Engineer: The target is a myelin-associated glycoprotein-like protein from Pseudocrenilabrinae, possibly just one domain of it.

Target sequence: MSFVTVQSVNIMTGIMLLSLLFIPKPSTACPEYSDLFITAPTEMEALSGSCLQIPCSFSAAGPVKFDIRRAVFGVWIKNHSNVNKFPNNEISNSSGTVNIYPMKITGNLKEKNCTTLFSNLTTTYTNTYYFRIMNWPFRATAACDPLKIKIK

Starting nanobody, numbered sequentially along the chain: QVQLVESGGGLVQAGGSLRLSCAASERTISDYDMGWFRQAPGKEREFVAAIWGFTGNTDYADSVKGRFTISRDNNKNTISLQMNSLKPEDTAVYYCAAVYSYDNSRNVEDNLHWGQGTQVTVSS

Backbone model:
Amino acid sequence: MSFVTVQSVNIMTGIMLLSLLFIPKPSTACPEYSDLFITAPTEMEALSGSCLQIPCSFSAAGPVKFDIRRAVFGVWIKNHSNVNKFPNNEISNSSGTVNIYPMKITGNLKEKNCTTLFSNLTTTYTNTYYFRIMNWPFRATAACDPLKIKIK
Amino acid sequence: QVQLVESGGGLVQAGGSLRLSCAASERTISDYDMGWFRQAPGKEREFVAAIWGFTGNTDYADSVKGRFTISRDNNKNTISLQMNSLKPEDTAVYYCAAVYSYDNSRNVEDNLHWGQGTQVTVSS
């Protein structure tokens, strides 16, 4: 308890300090801009052995347009948002080709609904998560919108 | 960065088949999501098919589903479009395109690369 307080006051990283000051926009630690943003809780807690429903919607922007006439795939990424550098951080996708973690997107991605059911929780799933859309040639990771999940 | 060259176009009778190929150079295709667009005279480019680099998932425009098959050969550094049961309305210039799979870049134009195109003409 006291250790956390001392660190918070004096040596907090810019990210933690900014996130403690106010709700809202992604901190200065995220990329200067992003082609994808999600609206979801920023932090969630759940008990081991239970399920967690993550309400989620997204908005897409940028010069390559999101187009529902093409296939839309959703991807959950753990820990760090750059899947190029860390390809094993992709832990679930809506096509079903990756299902390392039991995160199933239940929302209709063509309606920009990324609501997800995270099942069979264990404490090893405590992590930070990022959402990514693939809608070739559109693709983007919502690197400014981390979701922190704690399983206890 | 990636350079794309299409081949395999030509003239074919309705009901026939063609196989288009897109050879990549300067970069390997394993990290790229790739696909095909086409453009008929006086019309906008329209999506035909795509294949994702890491997952291998595919997507097709409704107008070509069941007739066209996209595939990737990492050894030859190519993608292909097998076009069966061709119709006169498939007549167009076919363009190969590529984008880096996992880049969240703001300059998508620098990352979206086009080939020169190959003509497909389907006669009745």

Analyst: Every structure and outcome here is computed, not measured.

Engineer: The first step changes the binder's arginine 106 to tyrosine, in CDR3. Is that bad news for binding?

Analyst: Neither good nor bad, by prediction. Tyrosine rests against the target's Tyr33 as arginine does, so the charge seems dispensable. The starting design remains the template, the best so far, on which edits are made.

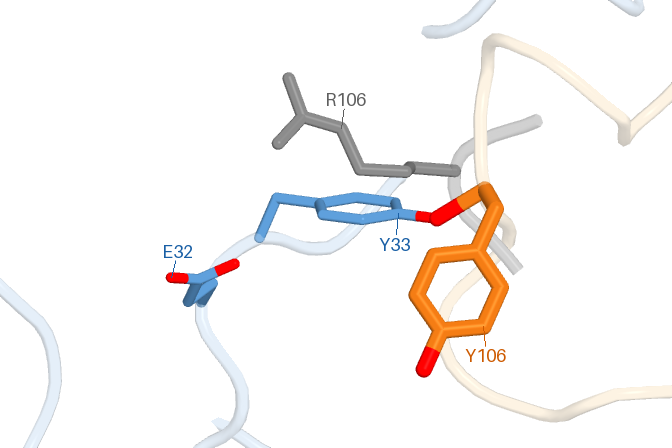
Arginine 106 to tyrosine near the target's Glu32 and Tyr33, with the old side chain gray, the new one orange and target residues blue. In every panel, a dashed line is a polar contact in that particular model; the text follows the consensus of the predictions, so the two can differ.

Engineer: Would serine 105 to tryptophan, also in CDR3, raise or lower binding?

Analyst: Lower it sharply, the predictions say. Serine only grazes the target's Tyr33 and Asp35, and with tryptophan no reliable binding arrangement emerges. The large ring may not fit, and the edit is dropped.

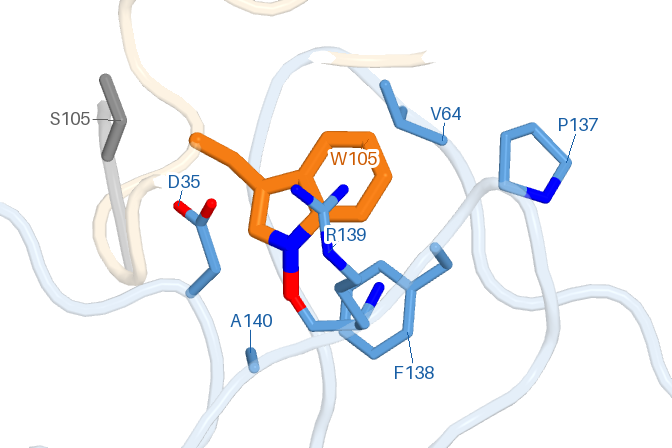
Serine 105 to tryptophan, with the target's Asp35, Val64 and Pro137 to Ala140.

Engineer: What's the verdict on tyrosine 100 to lysine with arginine 106 to tyrosine, both in CDR3?

Analyst: Favourable: predicted binding improves, and this becomes the template. Position 100 keeps its backbone hydrogen bond to the target's Arg139, while Tyr106 now lies against the target's Pro31 instead of Tyr33. Since Tyr106 alone is neutral, Lys100 probably matters, by itself or in combination, though its contacts don't show why.

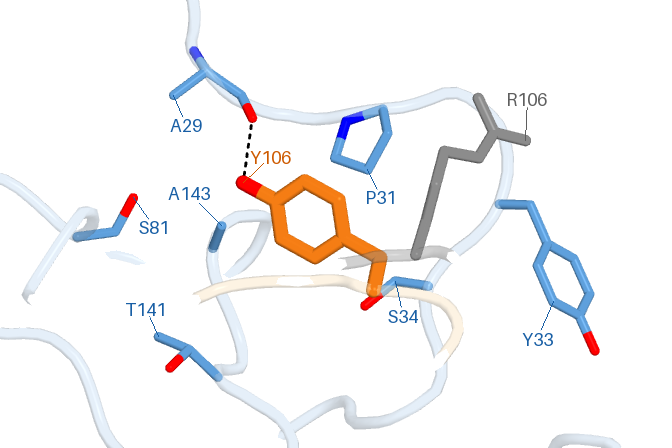
Arginine 106 to tyrosine, with the old binder laid onto the new pose, near the target's Pro31, Tyr33 and Ser34.

Engineer: Take alanine 50 to leucine in CDR2, with valine 99 to tyrosine and asparagine 107 to threonine in CDR3. Better binder or worse?

Analyst: A much worse one, as modelled, with no dependable pose, so the template stays. Ala50 sits against the target's Trp136, Val99 skims Trp136, Pro137 and Arg139, and Asn107 hardly reaches the target. Two larger side chains could crowd Trp136, but no single edit can be blamed.

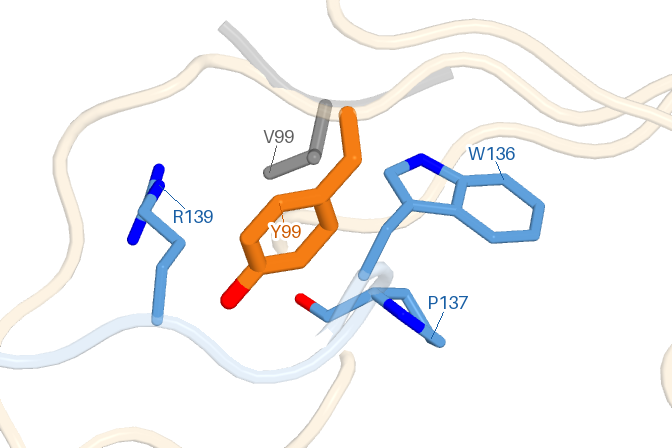
Valine 99 to tyrosine, laid onto the earlier design's pose, with the target's Trp136, Pro137 and Arg139.

Engineer: Does asparagine 57 to isoleucine, in CDR2, leave the target bound more firmly?

Analyst: Yes, more firmly in the prediction, and it joins the template. Asparagine merely brushes the target's Phe73, Ser95 and Thr97, whereas isoleucine settles against Phe73, on a strand. A branched hydrocarbon probably covers that aromatic ring better than a polar amide can.

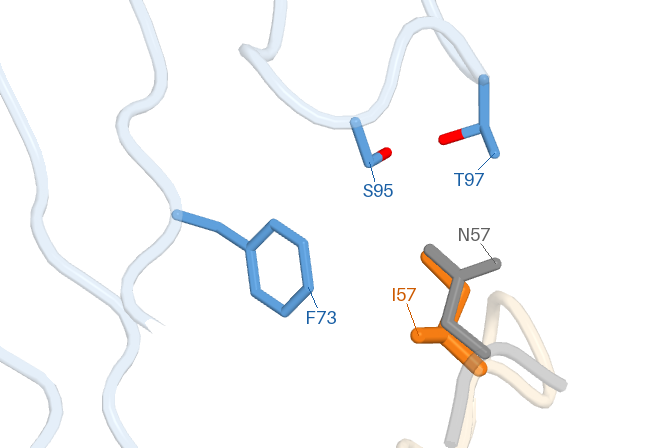
Asparagine 57 to isoleucine, with the target's Phe73, Ser95 and Thr97.

Engineer: Is tryptophan 52 to phenylalanine in CDR2, with tyrosine 102 to asparagine in CDR3, bad news?

Analyst: Yes, predicted binding weakens, and neither is kept. Phe52 retains tryptophan's contacts with the target's Phe73, Met134 and Trp136. Tyr102, however, lies against the target's Val83, Asn84 and Glu90, with a backbone hydrogen bond to Asn84 and another bond to Glu90. The shorter asparagine only touches Asn84, making it the likelier cause.

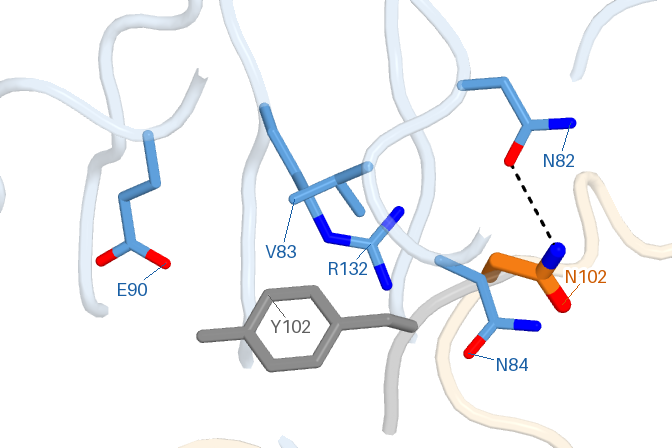
Tyrosine 102 to asparagine, with the target's Val83, Asn84, Glu90 and Arg132.

Engineer: Would alanine 97 to glutamine and valine 108 to isoleucine, both in CDR3, raise or lower binding?

Analyst: Lower it, by prediction, so both are dropped. Gln97 adds a hydrogen bond to the target's Trp136, and position 108 trades the target's Val64 and Arg139 for Pro137. The pose shifts: the binder's Asp33 gains a salt bridge to Arg139 but loses its backbone bond to Trp136, and its Trp52 leaves the target's Phe73. The new bonds apparently don't repay the disturbed fit.

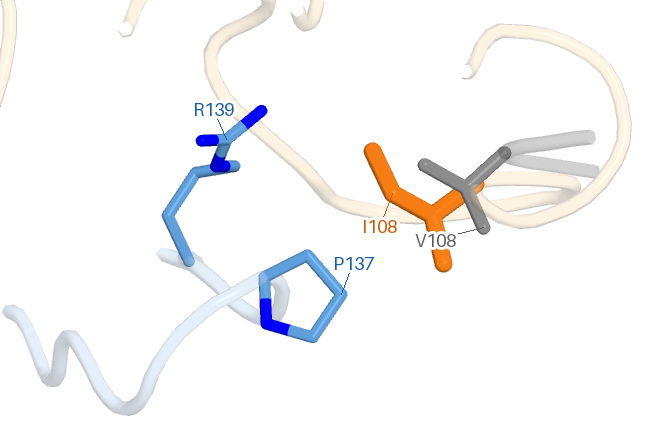
Valine 108 to isoleucine, with the old binder laid onto the new pose, near the target's Pro137 and Arg139.

Engineer: What's the verdict on glycine 35 to phenylalanine in CDR1, with tyrosine 106 to tryptophan?

Analyst: Very unfavourable: predicted binding is far weaker, no convincing complex forms, and the template stands. Gly35 sits at the fringe of the target's Trp136, and Tyr106 rests on the target's Pro31, Tyr33 and Ser34. Either larger ring might lack room.

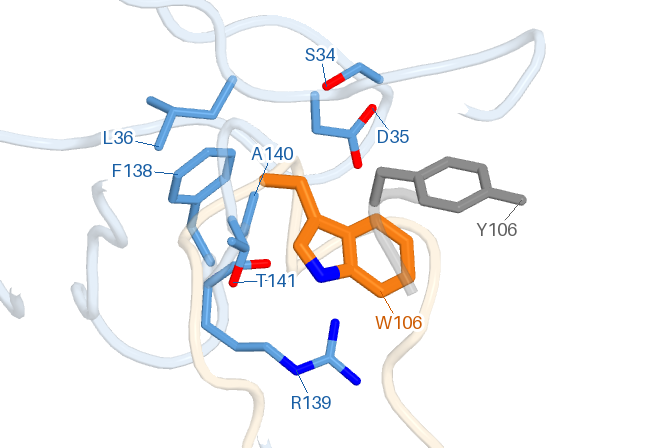
Tyrosine 106 to tryptophan, laid onto the earlier design's pose, near the target's Ser34, Asp35 and Phe138 to Thr141.

Engineer: Do serine 101 to leucine and tyrosine 106 to leucine, in CDR3, make a better or worse binder?

Analyst: Worse, as computed, and they are set aside. Position 101 swaps its backbone bond to the target's Arg132 for one to Asn84 and touches Arg139, while the binder's Asp103 loses its own bond to Asn84. Leu106 keeps only Pro31 of tyrosine's target partners. Either the rearranged bonds or the reduced coverage could be responsible.

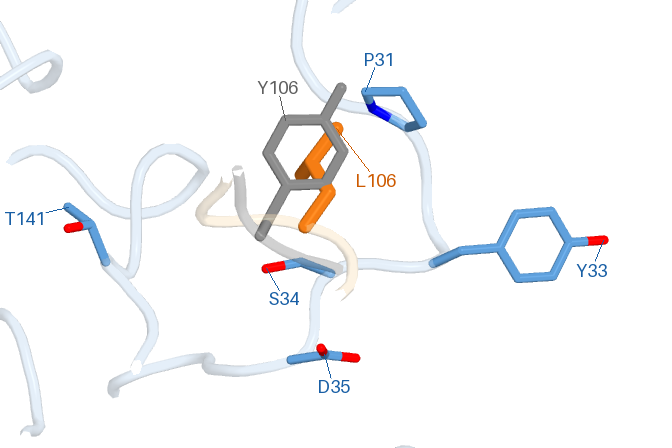
Tyrosine 106 to leucine, with the target's Pro31, Tyr33, Ser34, Asp35 and Thr141.

Engineer: Is the target held more firmly with asparagine 104 to aspartate, in CDR3?

Analyst: Yes, more firmly in the model, and this is the new template. Simple contact with the target's Asn82 becomes a hydrogen bond, and the binder's Leu112 picks up the target's Pro137. A carboxylate is a strong hydrogen-bond acceptor, which may help offset the backbone bonds that the binder's Tyr102 and Asp103 lose to the target's Asn84.

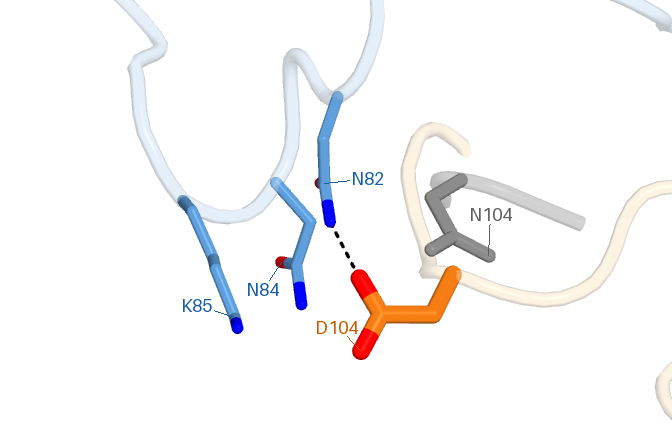
Asparagine 104 to aspartate, with the target's Asn82, Asn84 and Lys85.

Engineer: Is it bad news to combine aspartate 33 to tyrosine in CDR1 with alanine 50 to leucine and aspartate 59 to glutamate in CDR2?

Analyst: Yes, very bad by prediction, with no trustworthy pose, and none is kept. Asp33 and Ala50 both touch the target's Trp136, with Asp33 also making a backbone hydrogen bond to it. Asp59 lies against the target's Arg70 and bonds to the backbone of Ala71. All three grow, so crowding is plausible. Leu50 again appears in a large loss, but never alone.

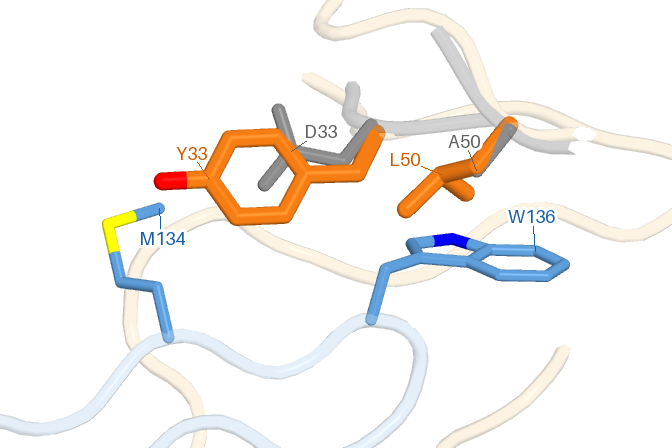
Aspartate 33 to tyrosine and alanine 50 to leucine, laid onto the earlier design's pose, with the target's Met134 and Trp136.

Engineer: Would tryptophan 52 to phenylalanine and glycine 53 to serine in CDR2, plus aspartate 103 to glycine in CDR3, raise or lower binding?

Analyst: Raise it, the model suggests, and all three enter the template. Phe52 keeps the target's Phe73 and Trp136, and position 53 makes no lasting contact either way. Position 103 gives up a salt bridge to the target's Arg139 for a backbone bond to Arg132.

The binder's Ser105 and Asp110 gain hydrogen bonds to the target's Asp35 and Arg139, respectively, and its Tyr102 reaches the target's Pro87, while its Val108 and Glu109 lose contacts. Glycine's flexibility may let CDR3 resettle, though the credit can't be divided.

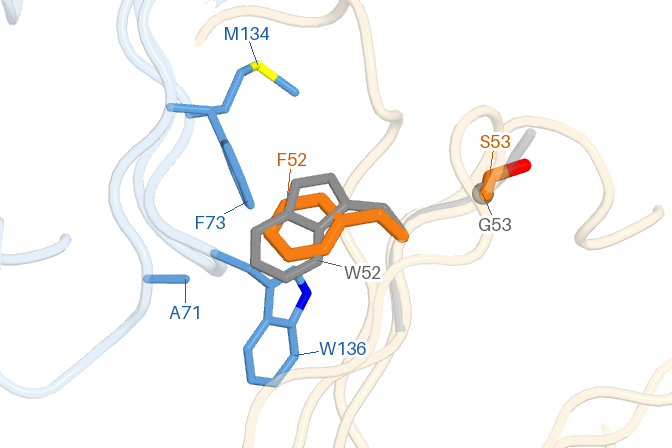
Tryptophan 52 to phenylalanine and glycine 53 to serine, with the target's Ala71, Phe73, Met134 and Trp136.

Engineer: What's the verdict on methionine 34 to aspartate in CDR1, with phenylalanine 52 to glutamine and valine 99 to serine?

Analyst: Unfavourable, with weaker predicted binding, so the template holds. Position 34 hardly meets the target's Trp136 in either form. Gln52 loses Trp136 and only skims the target's Phe73, and Ser99 exchanges valine's contacts with the target's Pro137 and Arg139 for a hydrogen bond to Trp136. Despite new contacts elsewhere in CDR3, polar groups seem poor substitutes on this greasy patch.

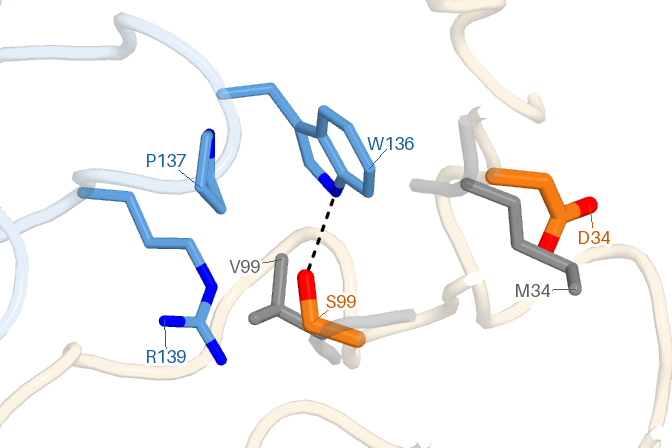
Valine 99 to serine and methionine 34 to aspartate, with the target's Trp136, Pro137 and Arg139.

Engineer: Does aspartate 33 to glutamate give a better or worse binder?

Analyst: A worse one, by prediction, and Asp33 stays. Glutamate keeps the contact and backbone bond with the target's Trp136 and adds Met134, while the binder's Tyr102 loses the target's Pro87. Those contacts don't clearly explain the decline, but with charge unchanged, length may matter.

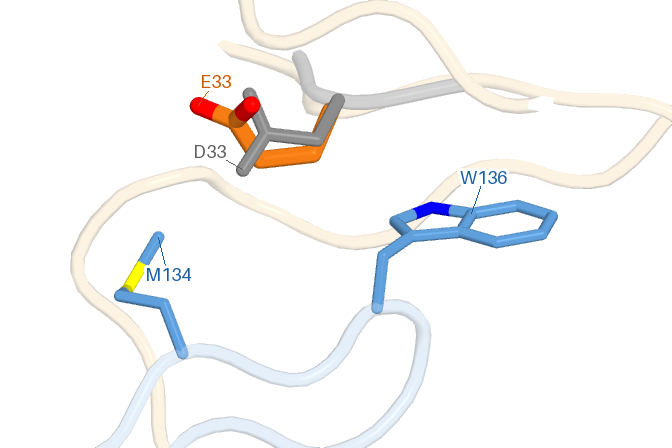
Aspartate 33 to glutamate, with the target's Met134 and Trp136.

Engineer: Is the target bound more firmly with glycine 35 to aspartate, tyrosine 102 to arginine and tyrosine 106 to proline?

Analyst: No, far less firmly as modelled, with no credible pose, and all are discarded. The edits put a charge near the target's Trp136, remove the ring that meets its Val83, Asn84, Pro87 and Glu90, and constrain the CDR3 backbone beside its Pro31. Any of these could do the damage.

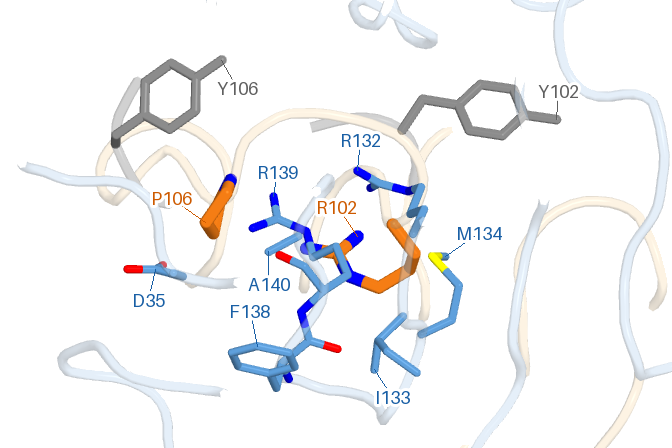
Tyrosine 102 to arginine and tyrosine 106 to proline, laid onto the earlier design's pose, near the target's Asp35, Arg132 and Arg139.

Engineer: Is valine 99 to phenylalanine bad news?

Analyst: Yes, predicted binding falls steeply, and valine stays. It nestles against the target's Pro137 and Arg139, while phenylalanine yields no reliable pose. Together with the variants carrying tyrosine or serine here, this suggests a space suited to a small hydrophobic side chain.

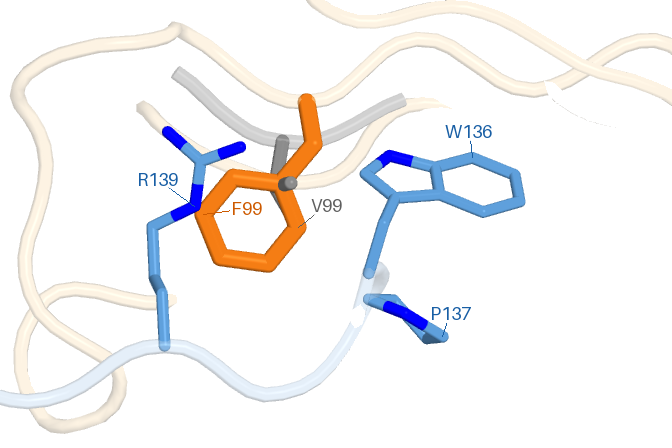
Valine 99 to phenylalanine, with the target's Trp136, Pro137 and Arg139.

Engineer: Which design comes out best overall?

Analyst: The template from step twelve, carrying Phe52, Ser53, Ile57, Lys100, Gly103, Asp104 and Tyr106. It is predicted to bind far better than the start, with a confidently modelled interface.

Final sequence: QVQLVESGGGLVQAGGSLRLSCAASERTISDYDMGWFRQAPGKEREFVAAIFSFTGITDYADSVKGRFTISRDNNKNTISLQMNSLKPEDTAVYYCAAVKSYGDSYNVEDNLHWGQGTQVTVSS

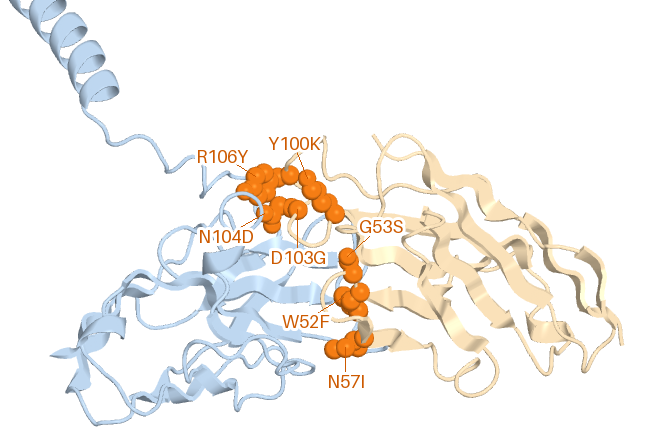
The whole final complex, with the target pale blue, the binder pale orange and side chains that differ from the start as orange spheres.

Engineer: So what does this target want from a binder?

Analyst: The predictions favour a snug pocket for the target's loop residue Trp136, lined by the binder's Asp33, framework Phe37 and Phe47, Ala50, Phe52 and Ala97. They favour an aromatic ring at binder position 52 and hydrophobic Ile57 against the target's Phe73, and compact Val99 against its Pro137.

Along CDR3, the favoured design bonds to the target's Arg139 through Lys100 and Asp110, and to its Arg132 through Ser101, Gly103 and an Asp104 salt bridge. Small, polar Ser105 bonds to the target's Asp35, and Tyr102 spans the target's Val83, Asn84, Pro87 and Glu90.

The clearest things to avoid are bulky rings at binder positions 99 and 105 and a longer acid at 33. Combined edits also caution against enlarging 35, 50 or 97, making 52 or 99 polar, or replacing Tyr102.